The site on this target, a YdhG-like domain-containing protein from Bacteroidota, poses a mixed chemical problem. Its strands offer aromatic and aliphatic side chains, while the neighbouring loops are rich in lysine and arginine. A binder has to cover the greasy surface without stranding those charges or the polar groups among them.

The target sequence is: MQLRPIDDFFEQQTEPNKSCLLSLRALLLKQDPFITEEWKYKLPSYYFKGKMLCYLWIHKKFNINGVPQPYIGIVDGNKLEDADLVTEKRVRMKILLIDPTDDIPVERIEMLIKNLVLLRG

The starting design, a 64-residue minibinder with three helices, is: MNIEDFVDIYLDPYIGASKKGLDKAYKEMLEYVEKEGFKTEKQKEKAKKYIAKRVKEYYKEYNQ

Computed backbone of the complex, before any changes:
Amino acid sequence: MQLRPIDDFFEQQTEPNKSCLLSLRALLLKQDPFITEEWKYKLPSYYFKGKMLCYLWIHKKFNINGVPQPYIGIVDGNKLEDADLVTEKRVRMKILLIDPTDDIPVERIEMLIKNLVLLRG
Amino acid sequence: MNIEDFVDIYLDPYIGASKKGLDKAYKEMLEYVEKEGFKTEKQKEKAKKYIAKRVKEYYKEYNQ
């Protein structure tokens, strides 16, 4: 009867991040029929055949015009050579920062996820 | 679970955050370890030790 934690996460976001995160959610789930969504580590997490591919979150420091930037966190991102991915202090992850005030880079995200699925496959 | 993945993921929202935010993240990670993430006390102890190690690097920014 109550919202699942993952639904509550998306419901409580404010614009423009809410629309951005919902669009990212839909895009990730569309990439492969074996991709599943879980509420894990208190954030939306996306798995392929039982192994985590990526997750969604919002950066506490990076923003665009005062709007905190959503991002896609990439599991094993340290194994990727992609100039758009950011490491900071992460050991194994990298992130793709998203501008919530602009069009989502659909083709880039699709290519990224396709590569992640292939690495798991 | 892979503790390196957990810490990377969980600290992500707090990179560049305030000291209060980092304190909250640390507490929440310890609670997760106790309640959900690991099955044995030995695994929990290893996880807590690793969490403390990783969080310590972030706290260095506040010891100026």

All structures and outcomes here are computed predictions, and none comes from an experiment. Mutations are always in the binder, and target residues are identified as such.

## Variant 1: Gly21→Glu

The model says Gly21→Glu strengthens the interface. Neither residue at this helix 2 position holds a steady target contact, but binder Tyr62 now rests against target Lys61 and hydrogen bonds to target Glu88. Glutamate may help indirectly, since it favors a helix more than glycine does and complements a positively charged site. This variant becomes the incumbent, the design on which further mutations are made.

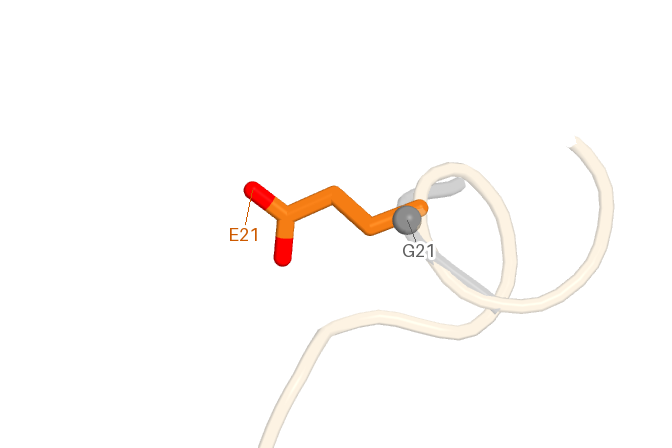
Gly21→Glu, with the old binder laid onto the new pose, the old residue gray and the new orange; target residues, blue in close-ups, are too distant to appear here. Only one of the repeated predictions is pictured each time, with dashes for its possible hydrogen bonds; some don't hold up in repeat predictions, and the text doesn't count them.

## Variant 2: Met1→Glu/Asp8→Glu

The call for Met1→Glu/Asp8→Glu is that predicted binding is up. At the N-terminus, Met1 lay against target Tyr41 and Met52. Glu1 keeps the tyrosine contact, adds a hydrogen bond to it and forms a salt bridge with target Lys40. In helix 1, Glu8 loses the hydrogen bonds that aspartate made to the target backbone and touches only target Val91. Position 1 looks the likelier source of the gain, but neither mutation is tested alone. Both are carried forward.

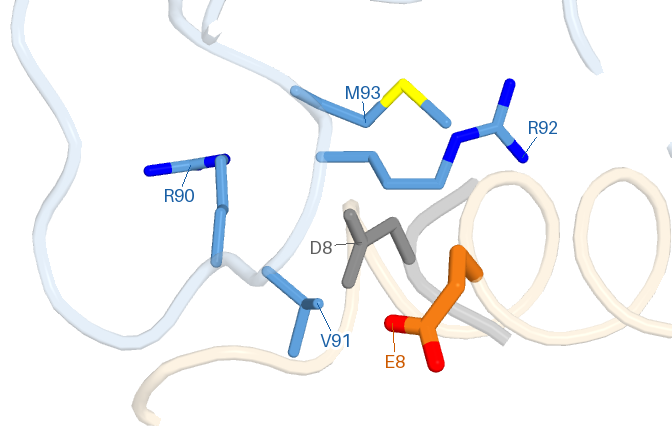
Asp8→Glu beside target Arg90, Val91, Arg92 and Met93.

## Variant 3: Ile9→Arg/Tyr32→Phe

With Ile9→Arg/Tyr32→Phe, modelled binding is far weaker than in the incumbent. Ile9, on helix 1, sits among target Tyr41, Met52, Tyr55, Val75 and Met93, while Tyr32 on helix 2 leans on target Tyr41. The variant cannot be placed reliably, so there are no new contacts to read. Burying a charge in that hydrophobic patch is a plausible cause, though the lost tyrosine hydroxyl may contribute. The pair is dropped.

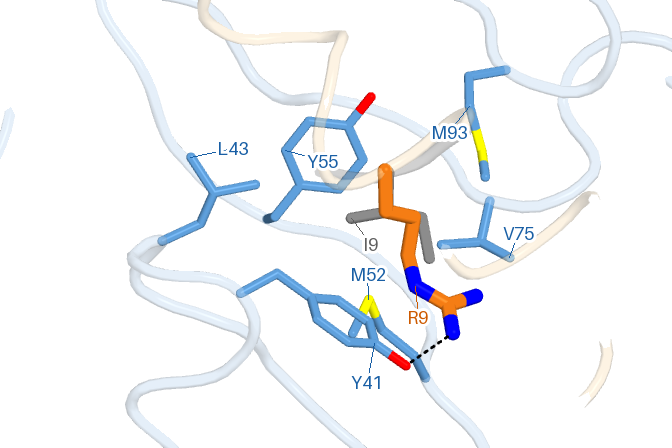
Ile9→Arg with target Tyr41, Leu43, Met52, Tyr55, Val75 and Met93.

## Variant 4: Tyr62→Phe

The predicted outcome of Tyr62→Phe is a large loss of engagement. In the current incumbent, Tyr62, near the C-terminus, has no lasting target contact, whereas Phe62 meets target Lys89. Farther off, Glu8 gains backbone hydrogen bonds, but Glu1 lets go of target Tyr41 and Asp12 stops packing against target Tyr55. These shifts do not readily explain why one hydroxyl costs so much. Tyrosine stays.

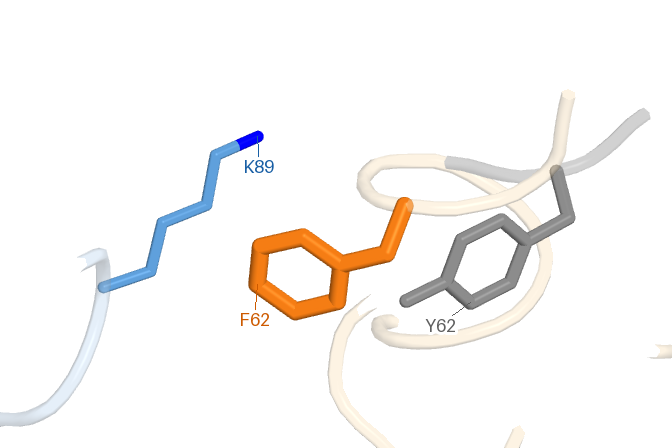
Tyr62→Phe near target Lys89, with the old binder laid onto the new pose.

## Variant 5: Ile9→Leu

Ile9→Leu leaves the binder's predicted affinity about the same. Leucine touches target Tyr41, Met52, Tyr55 and Met93, missing only Val75 from isoleucine's set of target partners. The patch appears to accept either branching pattern in an aliphatic side chain of this size. With no clear gain, the incumbent keeps Ile9.

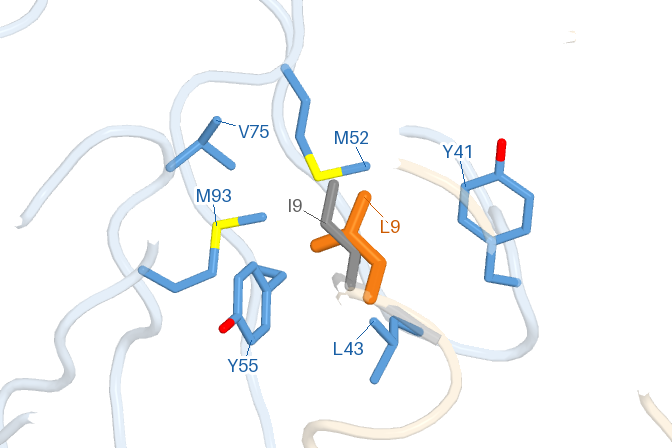
Ile9→Leu with target Tyr41, Leu43, Met52, Tyr55, Val75 and Met93.

## Variant 6: Pro13→Val/Ala17→Leu

Modelled in complex with the target, Pro13→Val/Ala17→Leu seems a much weaker binder. Both positions lie in the loop after helix 1. Proline touches target Leu43 and Trp57, but valine reaches only the tryptophan, and residue 17 moves from target Lys60 to Lys61. Two salt bridges present in the incumbent also vanish, Glu21 to target Lys60 and Glu28 to target Lys42. Reshaping the loop may displace helix 2. Neither mutation is kept.

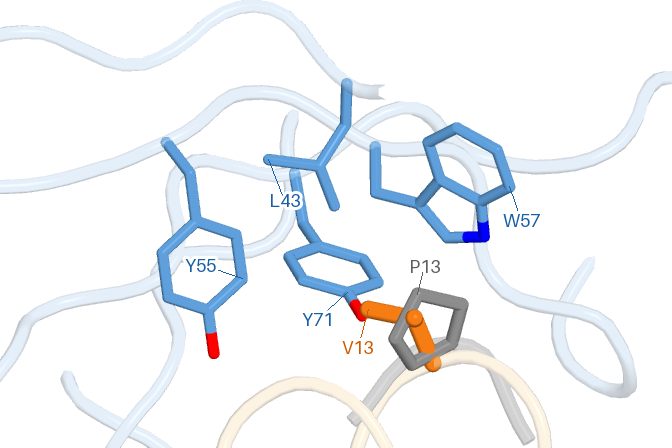
Pro13→Val with target Leu43, Tyr55, Trp57 and Tyr71.

## Variant 7: Pro13→Tyr/Arg54→Phe

The model says Pro13→Tyr/Arg54→Phe greatly weakens the interface. Tyr13 retains proline's partners and adds a hydrogen bond to the backbone of target Tyr41. On helix 3, Phe54 settles against target Val91, which arginine only grazed. However, Ala17 leaves target Lys60 and the Glu28 salt bridge breaks, so local gains may be outweighed by disruption elsewhere. The incumbent stands.

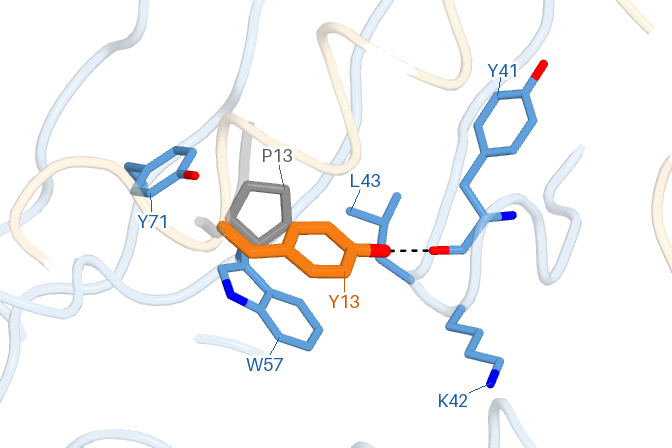
Pro13→Tyr with target Tyr41, Lys42, Leu43, Trp57 and Tyr71.

## Variant 8: Pro13→Thr

For Pro13→Thr, the computed call is that binding is down. Threonine still touches target Leu43 and Trp57, yet Glu1 parts from target Tyr41 and Glu28 from target Lys42. Because this mutation comes alone, it suggests that proline supplies more than a nonpolar surface: its ring restricts the backbone and may set the turn out of helix 1. Pro13 is retained.

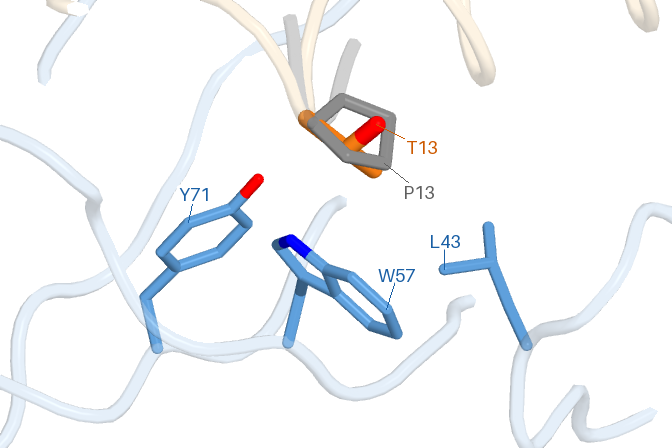
Pro13→Thr with target Leu43, Trp57 and Tyr71.

## Variant 9: Glu1→Phe/Asp5→Trp/Arg54→Leu

In the Glu1→Phe/Asp5→Trp/Arg54→Leu variant, predicted binding is weaker than in the incumbent. Trp5, on helix 1, trades a salt bridge with target Arg92 for packing against target Met52, Val75 and Met93. Phe1 loses glutamate's links to target Lys40 and Tyr41, and Leu54 finds no stable partner. The added hydrophobic contact apparently fails to repay what is lost, and all three are discarded.

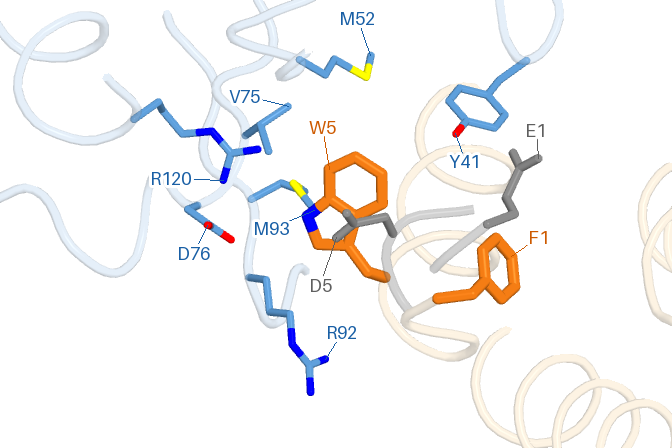
Asp5→Trp and Glu1→Phe, with target residues including Tyr41, Met52, Val75, Arg92 and Met93.

## Variant 10: Tyr10→Met/Arg54→Trp

The modelled outcome of Tyr10→Met/Arg54→Trp is a large loss. Tyr10, on helix 1, spans target Tyr41 and Lys42, whereas methionine touches only the former, and Trp54 makes no sustained contact. The bridge from Glu28 to target Lys42 also disappears. The tyrosine ring may help position that lysine, though the two mutations' effects cannot be separated. The incumbent is unchanged.

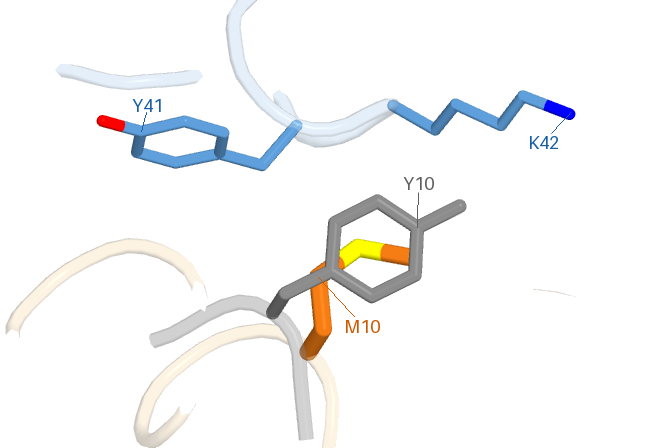
Tyr10→Met beside target Tyr41 and Lys42.

## Variant 11: Ala25→Val/Glu45→Gln

Ala25→Val/Glu45→Gln increases the binder's predicted affinity. Position 25 in helix 2 and position 45 in helix 3 lack steady target contacts both before and after, so the interface offers no explanation. Better packing or charge balance within the binder is one possibility. Both mutations join the incumbent.

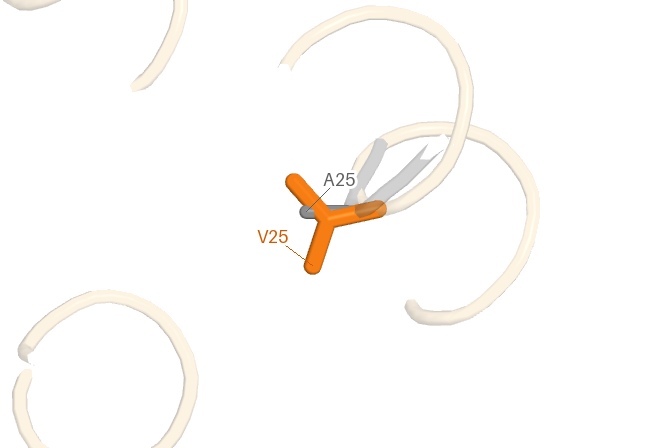
Ala25→Val, with no target residue near enough to be drawn.

## Variant 12: Tyr50→Glu/Glu61→Asp/Tyr62→Leu

Modelled with the target, Tyr50→Glu/Glu61→Asp/Tyr62→Leu appears to be a stronger binder. At the end of helix 3, Asp61 forms a salt bridge with target Lys89, where glutamate merely packed. Positions 50 and 62 hold no regular contact in either design. Meanwhile, Glu8 gains hydrogen bonds to the backbone of target Val91, Arg92 and Met93, a good use of a carboxylate, which can accept several at once. These polar links may explain the gain, although no single mutation can be credited. All three are carried forward.

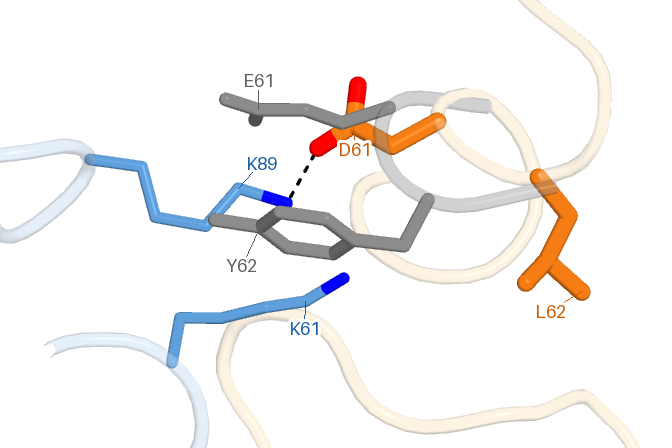
Glu61→Asp and Tyr62→Leu with target Lys61 and Lys89.

## Variant 13: Glu8→Asp/Asp61→Lys

The model says Glu8→Asp/Asp61→Lys weakens the interface. The shorter Asp8 pairs with target Arg92 but gives up all three backbone hydrogen bonds. Binder Lys61 hydrogen bonds to the backbone of target Lys89, but its charge rules out the former salt bridge. Aspartate at position 8 made those backbone bonds in the starting design, so the preferred length probably depends on context. Neither mutation is adopted.

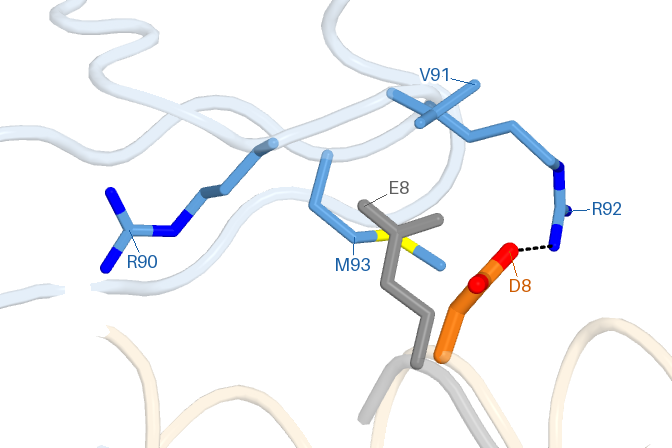
Glu8→Asp beside target Arg90, Val91, Arg92 and Met93.

## Variant 14: Glu1→Met/Pro13→Arg

The call for Glu1→Met/Pro13→Arg is that predicted binding is sharply down. Met1 still touches target Tyr41 but loses both the hydrogen bond to it and the salt bridge with target Lys40. Arg13 preserves proline's packing and adds hydrogen bonds with target Tyr41 and Trp57, while Ala17 slips off target Lys60. The new bonds seem a poor exchange for a charge pair and a constrained loop. The incumbent holds.

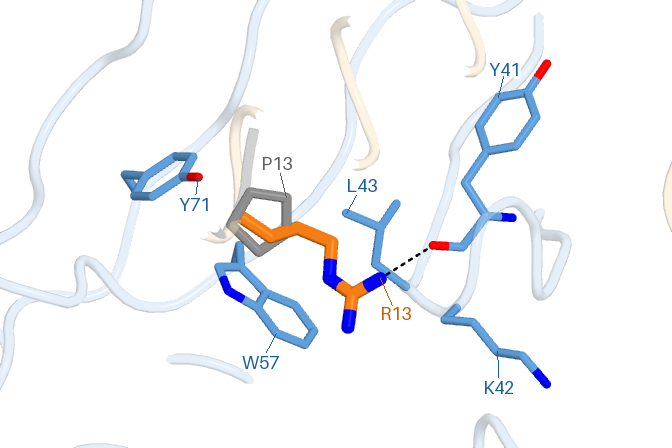
Pro13→Arg with target Tyr41, Lys42, Leu43, Trp57 and Tyr71.

## Variant 15: Lys19→Glu

With Lys19→Glu, computed binding is about as strong as in the incumbent. Neither side chain at this helix 2 position engages the target steadily. Making the binder more negative does not seem sufficient in itself, even against a basic site. Lys19 remains.

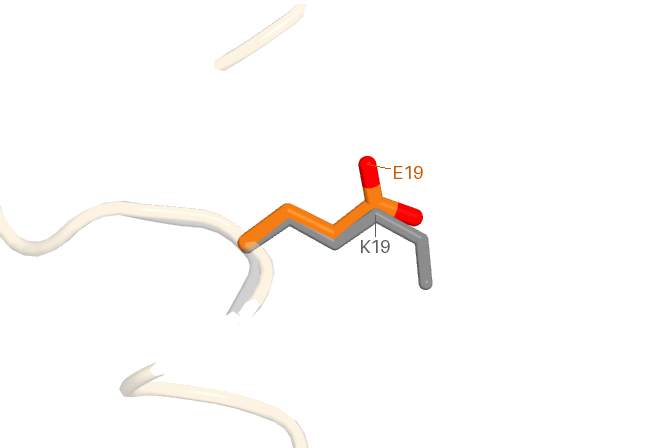
Lys19→Glu, with no target residue close enough to show.

## Variant 16: Glu8→Ser/Glu21→Asp/Tyr58→Phe

The predicted outcome of Glu8→Ser/Glu21→Asp/Tyr58→Phe is a loss of engagement. Ser8 touches target Met93 but makes none of glutamate's backbone hydrogen bonds. Asp21 only brushes target Lys60, with which Glu21 formed a salt bridge, and Phe58 on helix 3 loses tyrosine's contact with target Lys89. Each side chain is shorter, so lost reach at any of them could be responsible. The set is rejected.

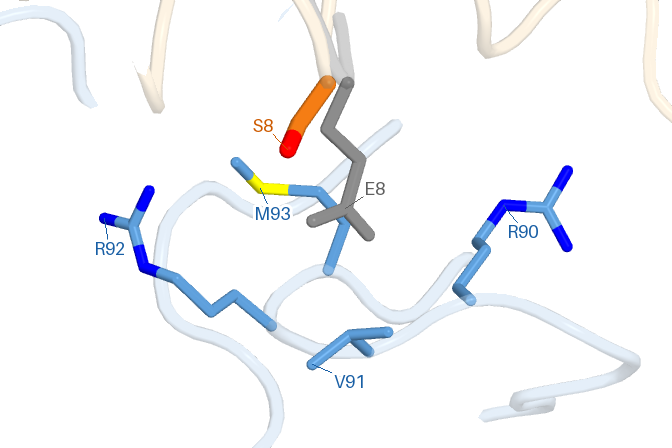
Glu8→Ser beside target Arg90, Val91, Arg92 and Met93.

## Variant 17: Tyr10→Ile/Ala17→Tyr

Tyr10→Ile/Ala17→Tyr greatly decreases the binder's expected affinity. Each position keeps its partner, target Tyr41 for residue 10 and target Lys60 for residue 17. Between them, however, Asp12 loses its packing against target Tyr55 and its hydrogen bond to target Tyr71. The altered shapes may unseat the end of helix 1. Both mutations are left behind.

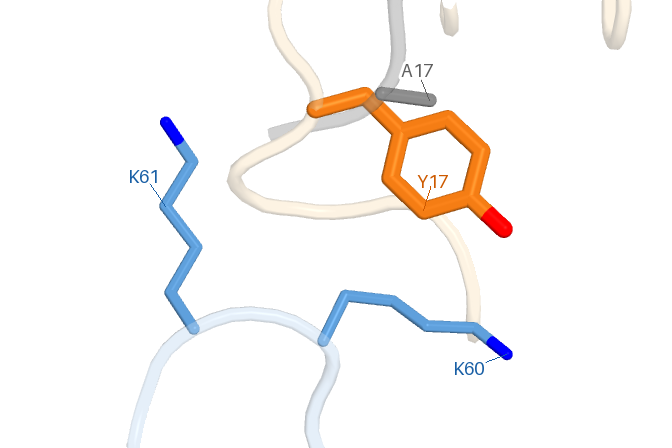
Ala17→Tyr near target Lys60 and Lys61.

## What this target wants

The best design overall is variant 12, predicted to bind far better than the start. It carries Met1→Glu/Asp8→Glu/Gly21→Glu/Ala25→Val/Glu45→Gln/Tyr50→Glu/Glu61→Asp/Tyr62→Leu.

Its sequence is: ENIEDFVEIYLDPYIGASKKELDKVYKEMLEYVEKEGFKTEKQKQKAKKEIAKRVKEYYKDLNQ

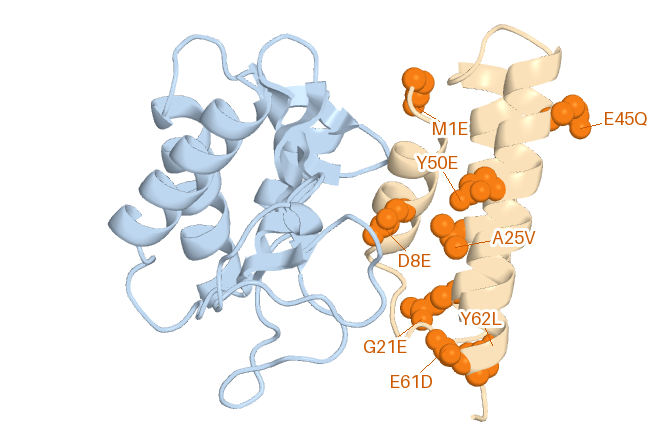
The whole final complex, with the target pale blue, the binder pale orange and side chains that differ from the start as orange spheres.

The predictions favor an interface built on helix 1 and the following loop. Position 9 suits isoleucine or leucine against the hydrophobic patch. Aromatic Phe6, Tyr10 and Tyr32 gather around target Tyr41, while Pro13 rests on target Leu43 and Trp57, with a small Ala17 nearby.

Around this centre, they favor acidic side chains with specific partners. Glu1, Glu21, Glu28 and Asp61 pair with target Lys40, Lys60, Lys42 and Lys89, respectively, and Glu8 holds the backbone of target residues 91 to 93. Asp12, though never mutated, links target Tyr55, Tyr71 and Arg90.

The predictions argue against replacing Pro13. They also disfavor a charge at position 9, losing the ring at 10, adding bulk at 17 and removing paired acids, although that evidence comes from combined mutations. A new contact is best judged together with whatever it displaces across the rest of the interface.